The part of this target that the binder covers is a greasy patch with a charged rim. One helix offers a stripe of leucines and a valine, with small polar residues towards its end. Beside it, neighbouring strands present a tryptophan and a phenylalanine, flanked by arginines. A second helix adds a lysine and a glutamine at the edge. A good binder therefore has to fill oily hollows and answer positive charge at the same time.

The target is an Fe-S oxidoreductase, or possibly one domain of it, and the binder is a nanobody. Every structure here was modelled, and every effect on binding comes from a computed score of the interface, not from an experiment.

Target, Fe-S oxidoreductase: MKRMLFDSPVSRLGYLYANLVGLVWGSIWSTGRVQRRNGLWIFTGMPNWTFGRGGSCVGGCYLTGTNVSDDVLEHEAVHKRQWQRYGMLFPLFYLAAGTNPLKNRFEIEAGLEKGGYIRPARRGRQ
Starting nanobody: QVQLQESGGGLVQAGGSLRLSCAASGSVSILDPRGWYRQAPGKQRELLASILFTGITDYADSVKDRFTISRDNAKNTVYLQINSLKPEDTAVYYCNSEDFLDPDPDYQYWGQGTQVTVSS

Here is the predicted structure of the unmutated complex.
């Protein structure tokens, strides 16, 4: 990989554009609370057709209906960092990594911390 | 270099009102999300209100009926109208701007704060 070209001025412009898209789309369609949590701007009460699966992360914006658990927000914060690293190439790389989310390296990176592959937190135990 | 400057605080009797202002320097983008926070002595800083460049606002439940956030893009200034003040509203009030262009998601601009004191 070329010298981290992906954490570059080009990827920053792409992240900025994704932020603008997320803020505008969320502002148009959100019917719920708009919150800042976990480094994300979270738009709730979005119509189901405006996001994929349980929610969509566009730049630093997370667009969802009601899916705002702490585990989900930690997962989505990883997607924010992927947006920052890859900019507008991120959707292309995501598609190239495959359509099966269980095999997609970007979902594995985000889900390993919050999916069933990581044991529950050990704080307050043994 | 001061990037955010709060003003409008002071001493007010219970039931009174104040309008807080947060003027941003030209280096602070009008696209940045803006917020108002407060911190009472011995307590954690709490978010009161936020406003996006699209005009969407959000409020903490504890203040949603009494506080109103607004903005004037021409002046790059955000306001917090605080009504029906109670002694428990006594705190330092801070404005905040998240740097929209900075790739570090946790970087934010903070003002120095303005004291609001509510007497009974």
């Amino acid at each position: 990989m070329k010298r981290m070209l992906f954490d570059s001025p080009v990827s920053r412009l792409g992240y900025l554009y994704a932020n603008l898209v997320g803020l505008v789309w969320g502002s148009i369609w959100s019917t719920g609370r708009v919150q800042r949590r976990n480094g994300l701007w979270i738009f709730t009460g979005m119509p189901n057709w405006t996001f994929g699966r349980g929610g969509s992360c566009v730049g630093g914006c997370y667009l969802t209906g009601t899916n705002v658990s702490d585990d989900v927000l930690e997962h989505e914060a990883v997607h924010k960092r992927q947006w920052q690293r890859y900019g507008m190439l991120f959707p292309l790389f995501y598609l190239a990594a495959g359509t099966n989310p269980l095999k997609n390296r970007f979902e594995i990176e985000a889900g390993l911390e919050k999916g069933g592959y990581i044991r529950p937190a050990r704080r307050g135990r043994q | 270099q001061v990037q955010l400057q709060e003003s409008g605080g002071g001493l007010v009797q219970a039931g009174g009102s104040l309008r807080l202002s947060c003027a941003a320097s030209g280096s602070v983008s009008i696209l940045d999300p803006r917020g108002w926070y407060r911190q009472a002595p011995g307590k954690q800083r709490e978010l009161l209100a936020s406003i996006l460049f699209t005009g969407i606002t959000d409020y903490a439940d504890s203040v949603k009926d009494r506080f109103t956030i607004s903005r004037d893009n021409a002046k790059n200034t955000v306001y917090l109208q605080i009504n029906s003040l109670k002694p428990e509203d006594t705190a330092v009030y801070y404005c905040n701007s998240e740097d929209f262009l900075d790739p570090d998601p946790d970087y934010q601009y903070w003002g120095q704060g303005t004291q609001v004191t509510v007497s009974s």

Residues are numbered straight along each chain, not by an antibody scheme. In the starting model, the binder's CDR2 did much of the work. L52 lay against the target's W41 and F43, F53 sat among L20 and L23 of the helix, and D58 paired with R33. In CDR3, E98 paired with R36, while F100 touched N19, L20 and L23. From CDR1, P33 rested on W41. Each round made one substitution in the template, the best design so far. A variant became the new template only if it was predicted to beat the old one.

Round one was P33E, in CDR1. Given this substitution, the model expected binding that was plainly diminished. P33 had been resting against the target's W41, and with glutamate there the model could no longer place the side chain with any confidence. A likely reason is that proline's compact, rigid ring suits the flat face of a tryptophan better than a longer, more flexible chain does.

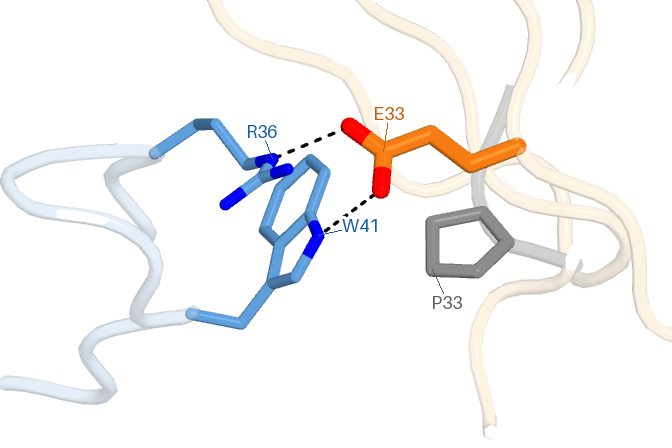
Close-up of P33E near the target's R36 and W41, with the old side chain in gray, the new one in orange and the target's residues in blue. Only one of the repeated predictions is pictured each time, with dashes for its possible hydrogen bonds; only those that persist from model to model count as bonds in the text.

Round two was E98K, in CDR3. Incorporating it was predicted to reduce affinity by a large margin. The glutamate had formed a salt bridge with the target's R36 and a hydrogen bond to W41. The lysine had no dependable position in the model. The probable cause is charge: this swap puts a positive side chain where the target already has a positive arginine, so attraction gives way to repulsion.

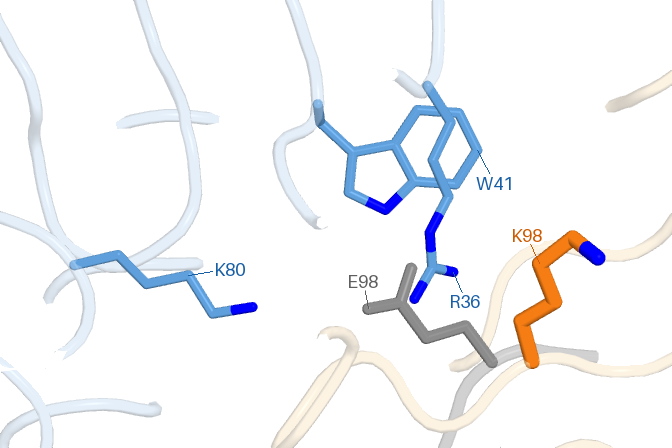
Close-up of E98K, with the target's R36, W41 and K80.

Round three was L31E, in CDR1. The substitution rendered the binder less potent at binding the target, according to the prediction, and the drop was a clear one. Yet L31 had made no lasting contact with the target, and the glutamate's placement was uncertain. The contacts therefore don't explain this result.

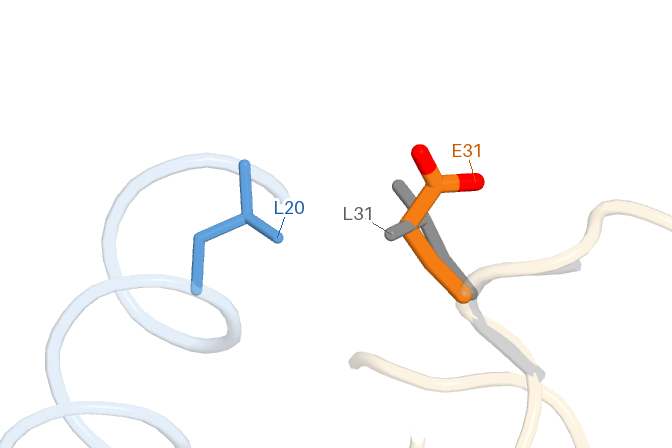
Close-up of L31E, with the variant laid onto the earlier design's pose and the target's L20 drawn.

Round four was L101I, in CDR3. With isoleucine in place, the binder was predicted to underperform the template, again plainly. L101 had only grazed the target's L16, and the model gave no trustworthy position for its replacement. Leucine and isoleucine are equally greasy and equal in size, differing only in where they branch. So little contact was at stake that the cause remains open.

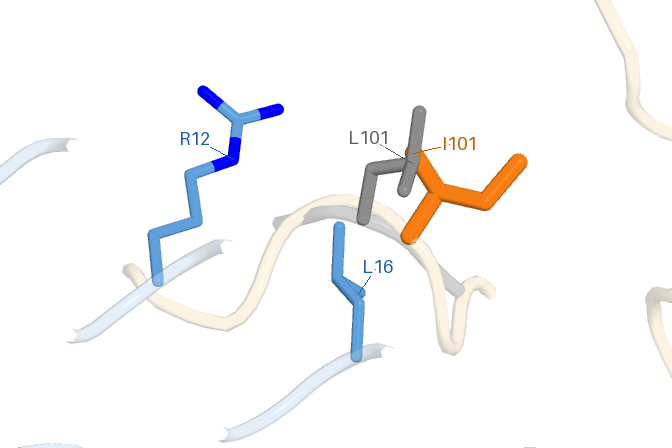
Close-up of L101I, with the target's R12 and L16.

Round five was L52T, in CDR2. Against the template, this variant lost heavily on predicted affinity. L52 had been nestled against two aromatic residues of the target, W41 and F43, and the model could not settle where the threonine would go. Threonine is shorter than leucine and carries a polar hydroxyl, so it probably covers less of that oily surface.

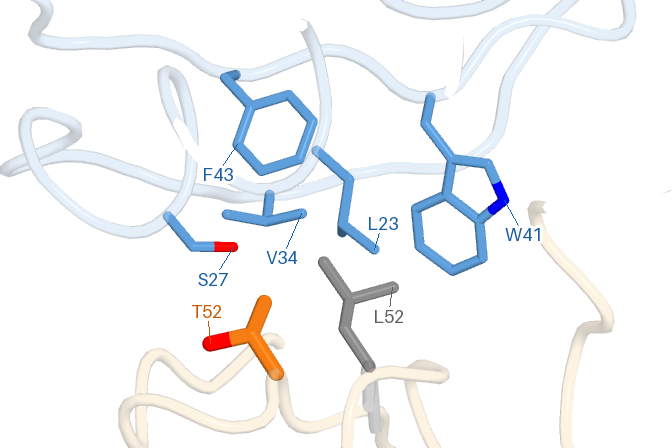
Close-up of L52T, with the target's L23, S27, V34, W41 and F43.

Round six was P105V, in CDR3. With it, the binder was predicted to grip the target about the same, so the template stayed as it was. P105 had merely skimmed K80 and Q84 on the target's second helix, and the valine made no lasting contact at all. That fits a small side chain being exchanged for another small one that also fails to reach much.

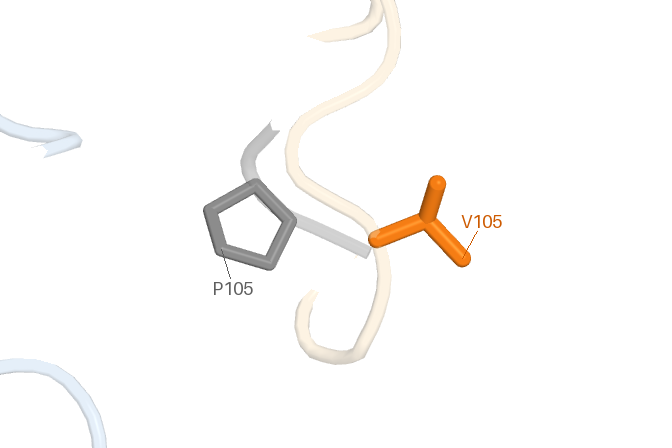
Close-up of P105V, with the old binder laid onto the new pose and no target residue close enough to be drawn.

Round seven was S50A, in CDR2. Given this substitution, the model expected binding to be essentially unaltered, and the serine stayed in the template. Both the serine and the alanine rested on the target's W41, which suggests that the lost hydroxyl mattered little. Nearby, the binder's D61 picked up a salt bridge with the target's R33 while D58 lost its packing against that same arginine.

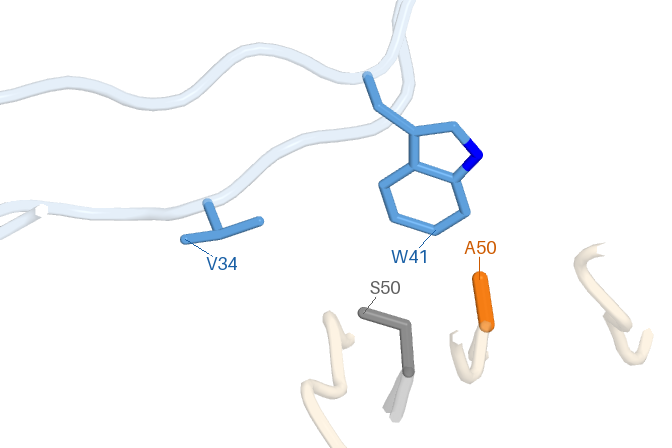
Close-up of S50A, with the target's V34 and W41.

Round eight was P105Y, at the CDR3 position already tried with valine. Incorporating tyrosine was predicted to boost affinity plainly, and the variant became the new template. Where proline had brushed K80 and Q84, the tyrosine lay against the target's R12 and Y15. Its large aromatic ring probably gives it the reach that proline and valine both lacked. The binder's F53 also gained contact with V24, which may have contributed.

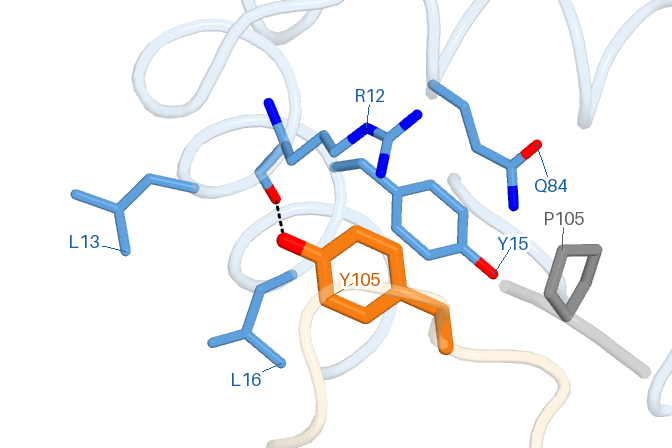
Close-up of P105Y, with the old binder laid onto the new pose and the target's R12, L13, Y15, L16 and Q84 drawn.

Round nine returned to CDR2 with L52V. This substitution rendered the binder far less potent at binding the target, by the model's estimate. L52 had been seated against W41 and F43, and the valine could not be placed reliably. Valine is as oily as one could ask, but it is shorter than leucine, as threonine is. Size therefore seems to matter here, not just greasiness.

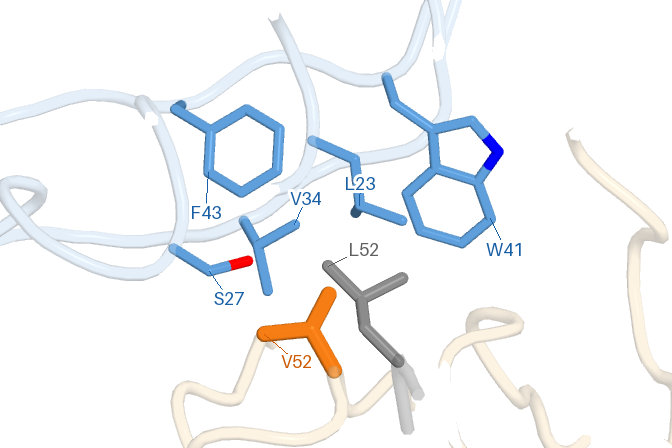
Close-up of L52V, with the target's L23, S27, V34, W41 and F43.

Round ten was F53L, also in CDR2. With leucine in place, the binder was predicted to underperform the template by a plain margin. The phenylalanine had been lodged among L20, L23 and V24 on the target's helix; the leucine kept only L23. A smaller side chain without an aromatic ring probably fills this hollow less completely.

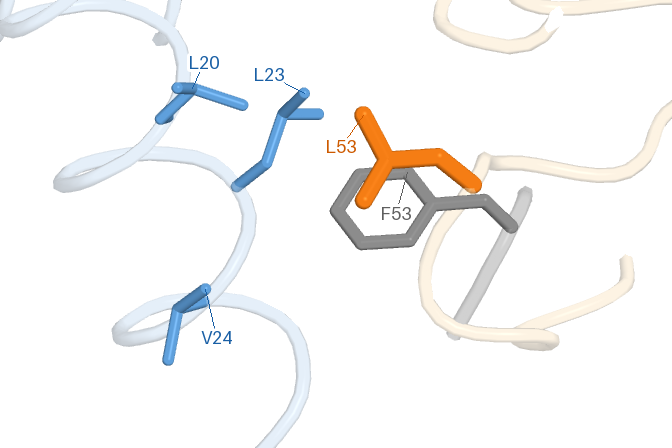
Close-up of F53L, with the target's L20, L23 and V24.

Round eleven was D58E, in CDR2. Against the template, the variant plainly lost on predicted affinity. D58 had held R33 through a salt bridge and packing, touched V34, and used its side chain to hydrogen-bond to V34's backbone. The glutamate kept only its packing against R33. The whole binder shifted too: F53 lost V24, and F100 traded L20 for W41. A new salt bridge between the binder's D102 and the target's R12 did not make up the difference. The charge was unchanged, so the extra length of glutamate is the likely culprit.

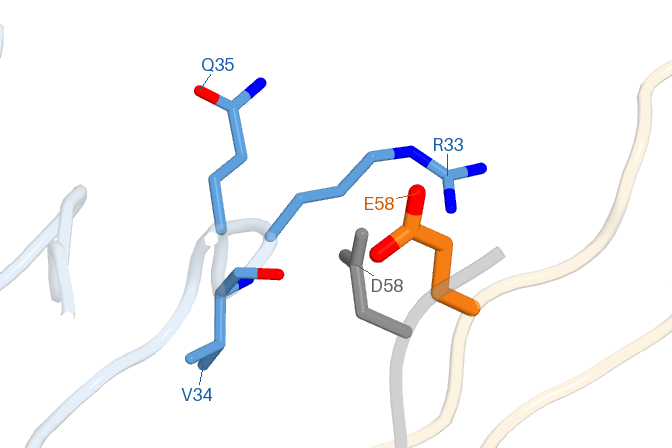
Close-up of D58E, with the target's R33, V34 and Q35.

Round twelve went back to CDR1 with P33M. With methionine, this binder was predicted to grip the target much worse. Proline's contact with W41 was again replaced by a side chain the model could not position with confidence. Methionine is greasy and uncharged, so charge alone cannot account for the losses at this position. Both replacements are longer and more flexible than proline, which may be what they had against them.

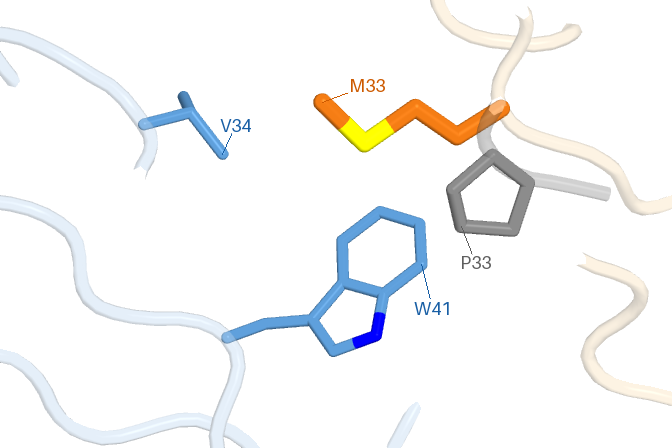
Close-up of P33M, with the target's V34 and W41.

Round thirteen was Y59E, in CDR2. Given this substitution, the model expected binding to be about unaltered, and the template kept its tyrosine. Y59 had met the target through its own backbone, which hydrogen-bonded to R33. With glutamate that bond was gone, leaving only a glancing touch on R33, and F53 lost V24. In exchange, Y105 gained a hydrogen bond to the backbone of Q84. These gains and losses may have offset one another.

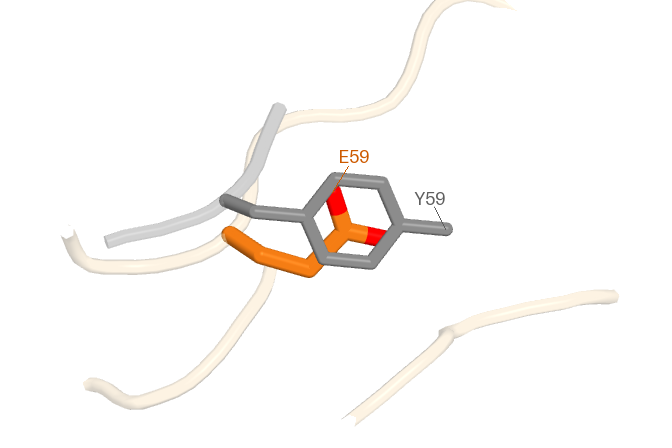
Close-up of Y59E, with no target residue close enough to be drawn.

Round fourteen was Y59L, at the same position. Incorporating leucine was predicted to reduce affinity, and plainly so. The puzzle is that the backbone hydrogen bond to the target's R33 survived here, whereas it had vanished with glutamate at no predicted cost. The contacts don't explain the result.

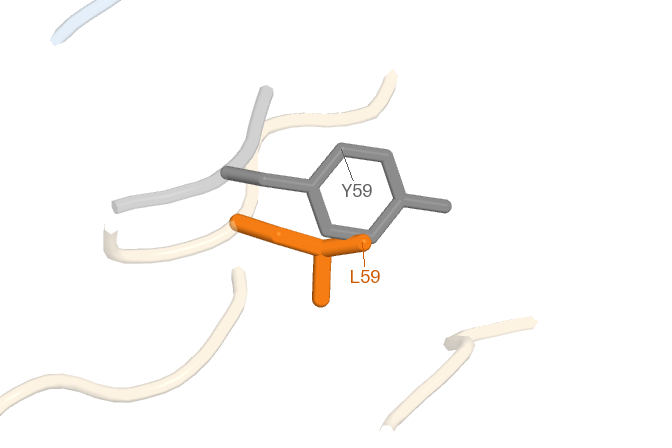
Close-up of Y59L, with no target residue close enough to be drawn.

Round fifteen was F53Y, in CDR2. It rendered the binder far less potent at binding the target, in the model's view. Phenylalanine's contacts with L20, L23 and V24 all disappeared, and the tyrosine found nothing lasting to replace them. The two side chains differ by a single hydroxyl, so the likely problem is a polar group facing a thoroughly oily hollow.

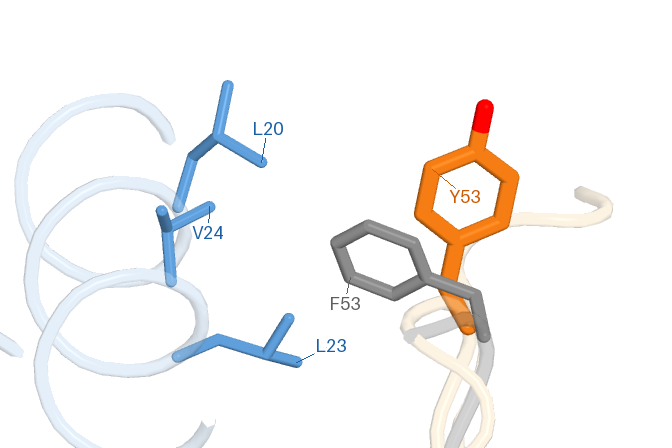
Close-up of F53Y, with the target's L20, L23 and V24.

Round sixteen was E98Y, at the CDR3 position where lysine had been tried. With tyrosine in place, the binder was predicted to outperform the template plainly, and it took over as the template. The change gave up the salt bridge with R36 and the hydrogen bond to W41, and F53 lost V24. In return, the tyrosine packed against both R36 and W41. Its aromatic ring probably suits that pair, and it brings no positive charge to repel the arginine.

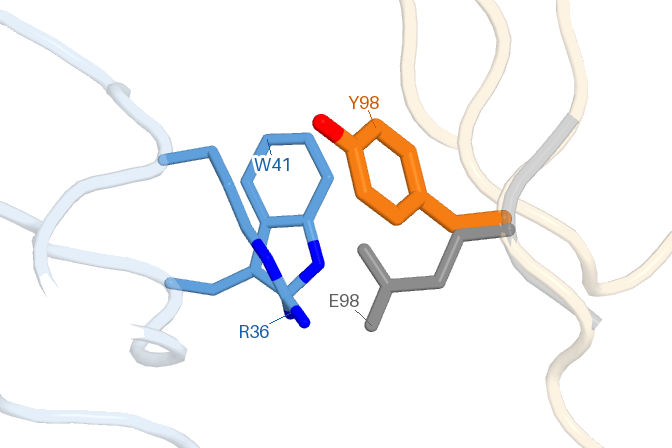
Close-up of E98Y, with the target's R36 and W41.

Round seventeen was I56R, in CDR2. Against the template, the variant plainly won on predicted affinity and became the new template. I56 had rested on S27 and V34. The arginine kept both, added S30, and hydrogen-bonded to S30's side chain and to the backbones of S30 and G32. A long side chain rich in hydrogen-bonding groups probably suits this more polar edge. F53 also regained V24, while L52 lost W41.

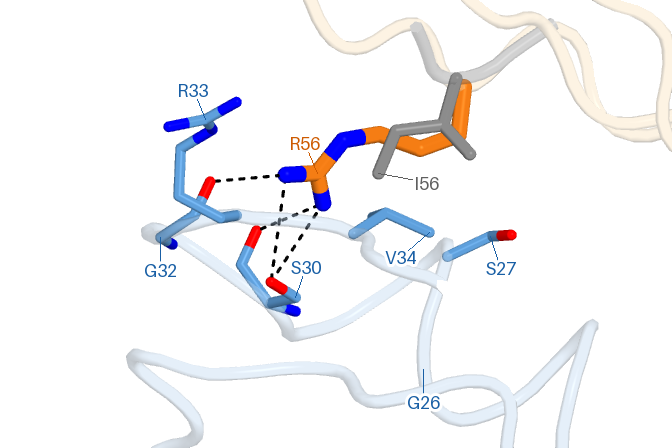
Close-up of I56R, with the target's G26, S27, S30, G32, R33 and V34.

That left the round seventeen design as the overall best, carrying P105Y, E98Y and I56R. It was predicted to bind far better than the starting nanobody, in a pose the model held with confidence.

Final nanobody: QVQLQESGGGLVQAGGSLRLSCAASGSVSILDPRGWYRQAPGKQRELLASILFTGRTDYADSVKDRFTISRDNAKNTVYLQINSLKPEDTAVYYCNSYDFLDPDYDYQYWGQGTQVTVSS

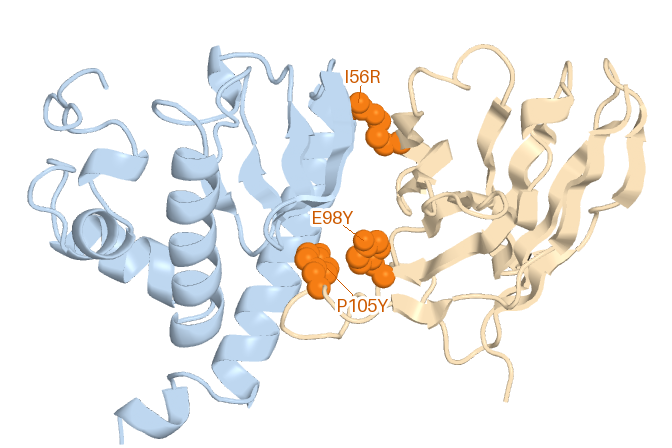
The whole final complex, with the target in pale blue, the binder in pale orange and the side chains that differ from the start as orange spheres.

What does this target want from a binder? The predictions favor a greasy core in CDR2. Position 53 wants phenylalanine among L20, L23 and V24, since both a smaller side chain and a more polar one lost ground. Position 52 wants leucine's full length, as the two shorter side chains fared far worse. Position 33 favors proline beside W41 over either longer chain tried.

Around that core, charge and reach matter. Position 58 favors a short acid, aspartate, to hold R33 and V34. Position 98, facing R36 and W41, did best with tyrosine, then glutamate; lysine is the one to avoid. In the final model, the binder's D106 also forms a salt bridge with R36. Position 56 favors a long, hydrogen-bonding arginine over isoleucine.

Some lessons are less certain. Tyrosine at 105 was predicted to help when it arrived, but it is not among the steady contacts of the final model, so how it helps is unclear. Position 50 tolerated alanine, and position 59 tolerated glutamate but not leucine. Positions 31 and 101 were sensitive despite touching little, so a residue's lack of contact is no guarantee that it can be changed freely.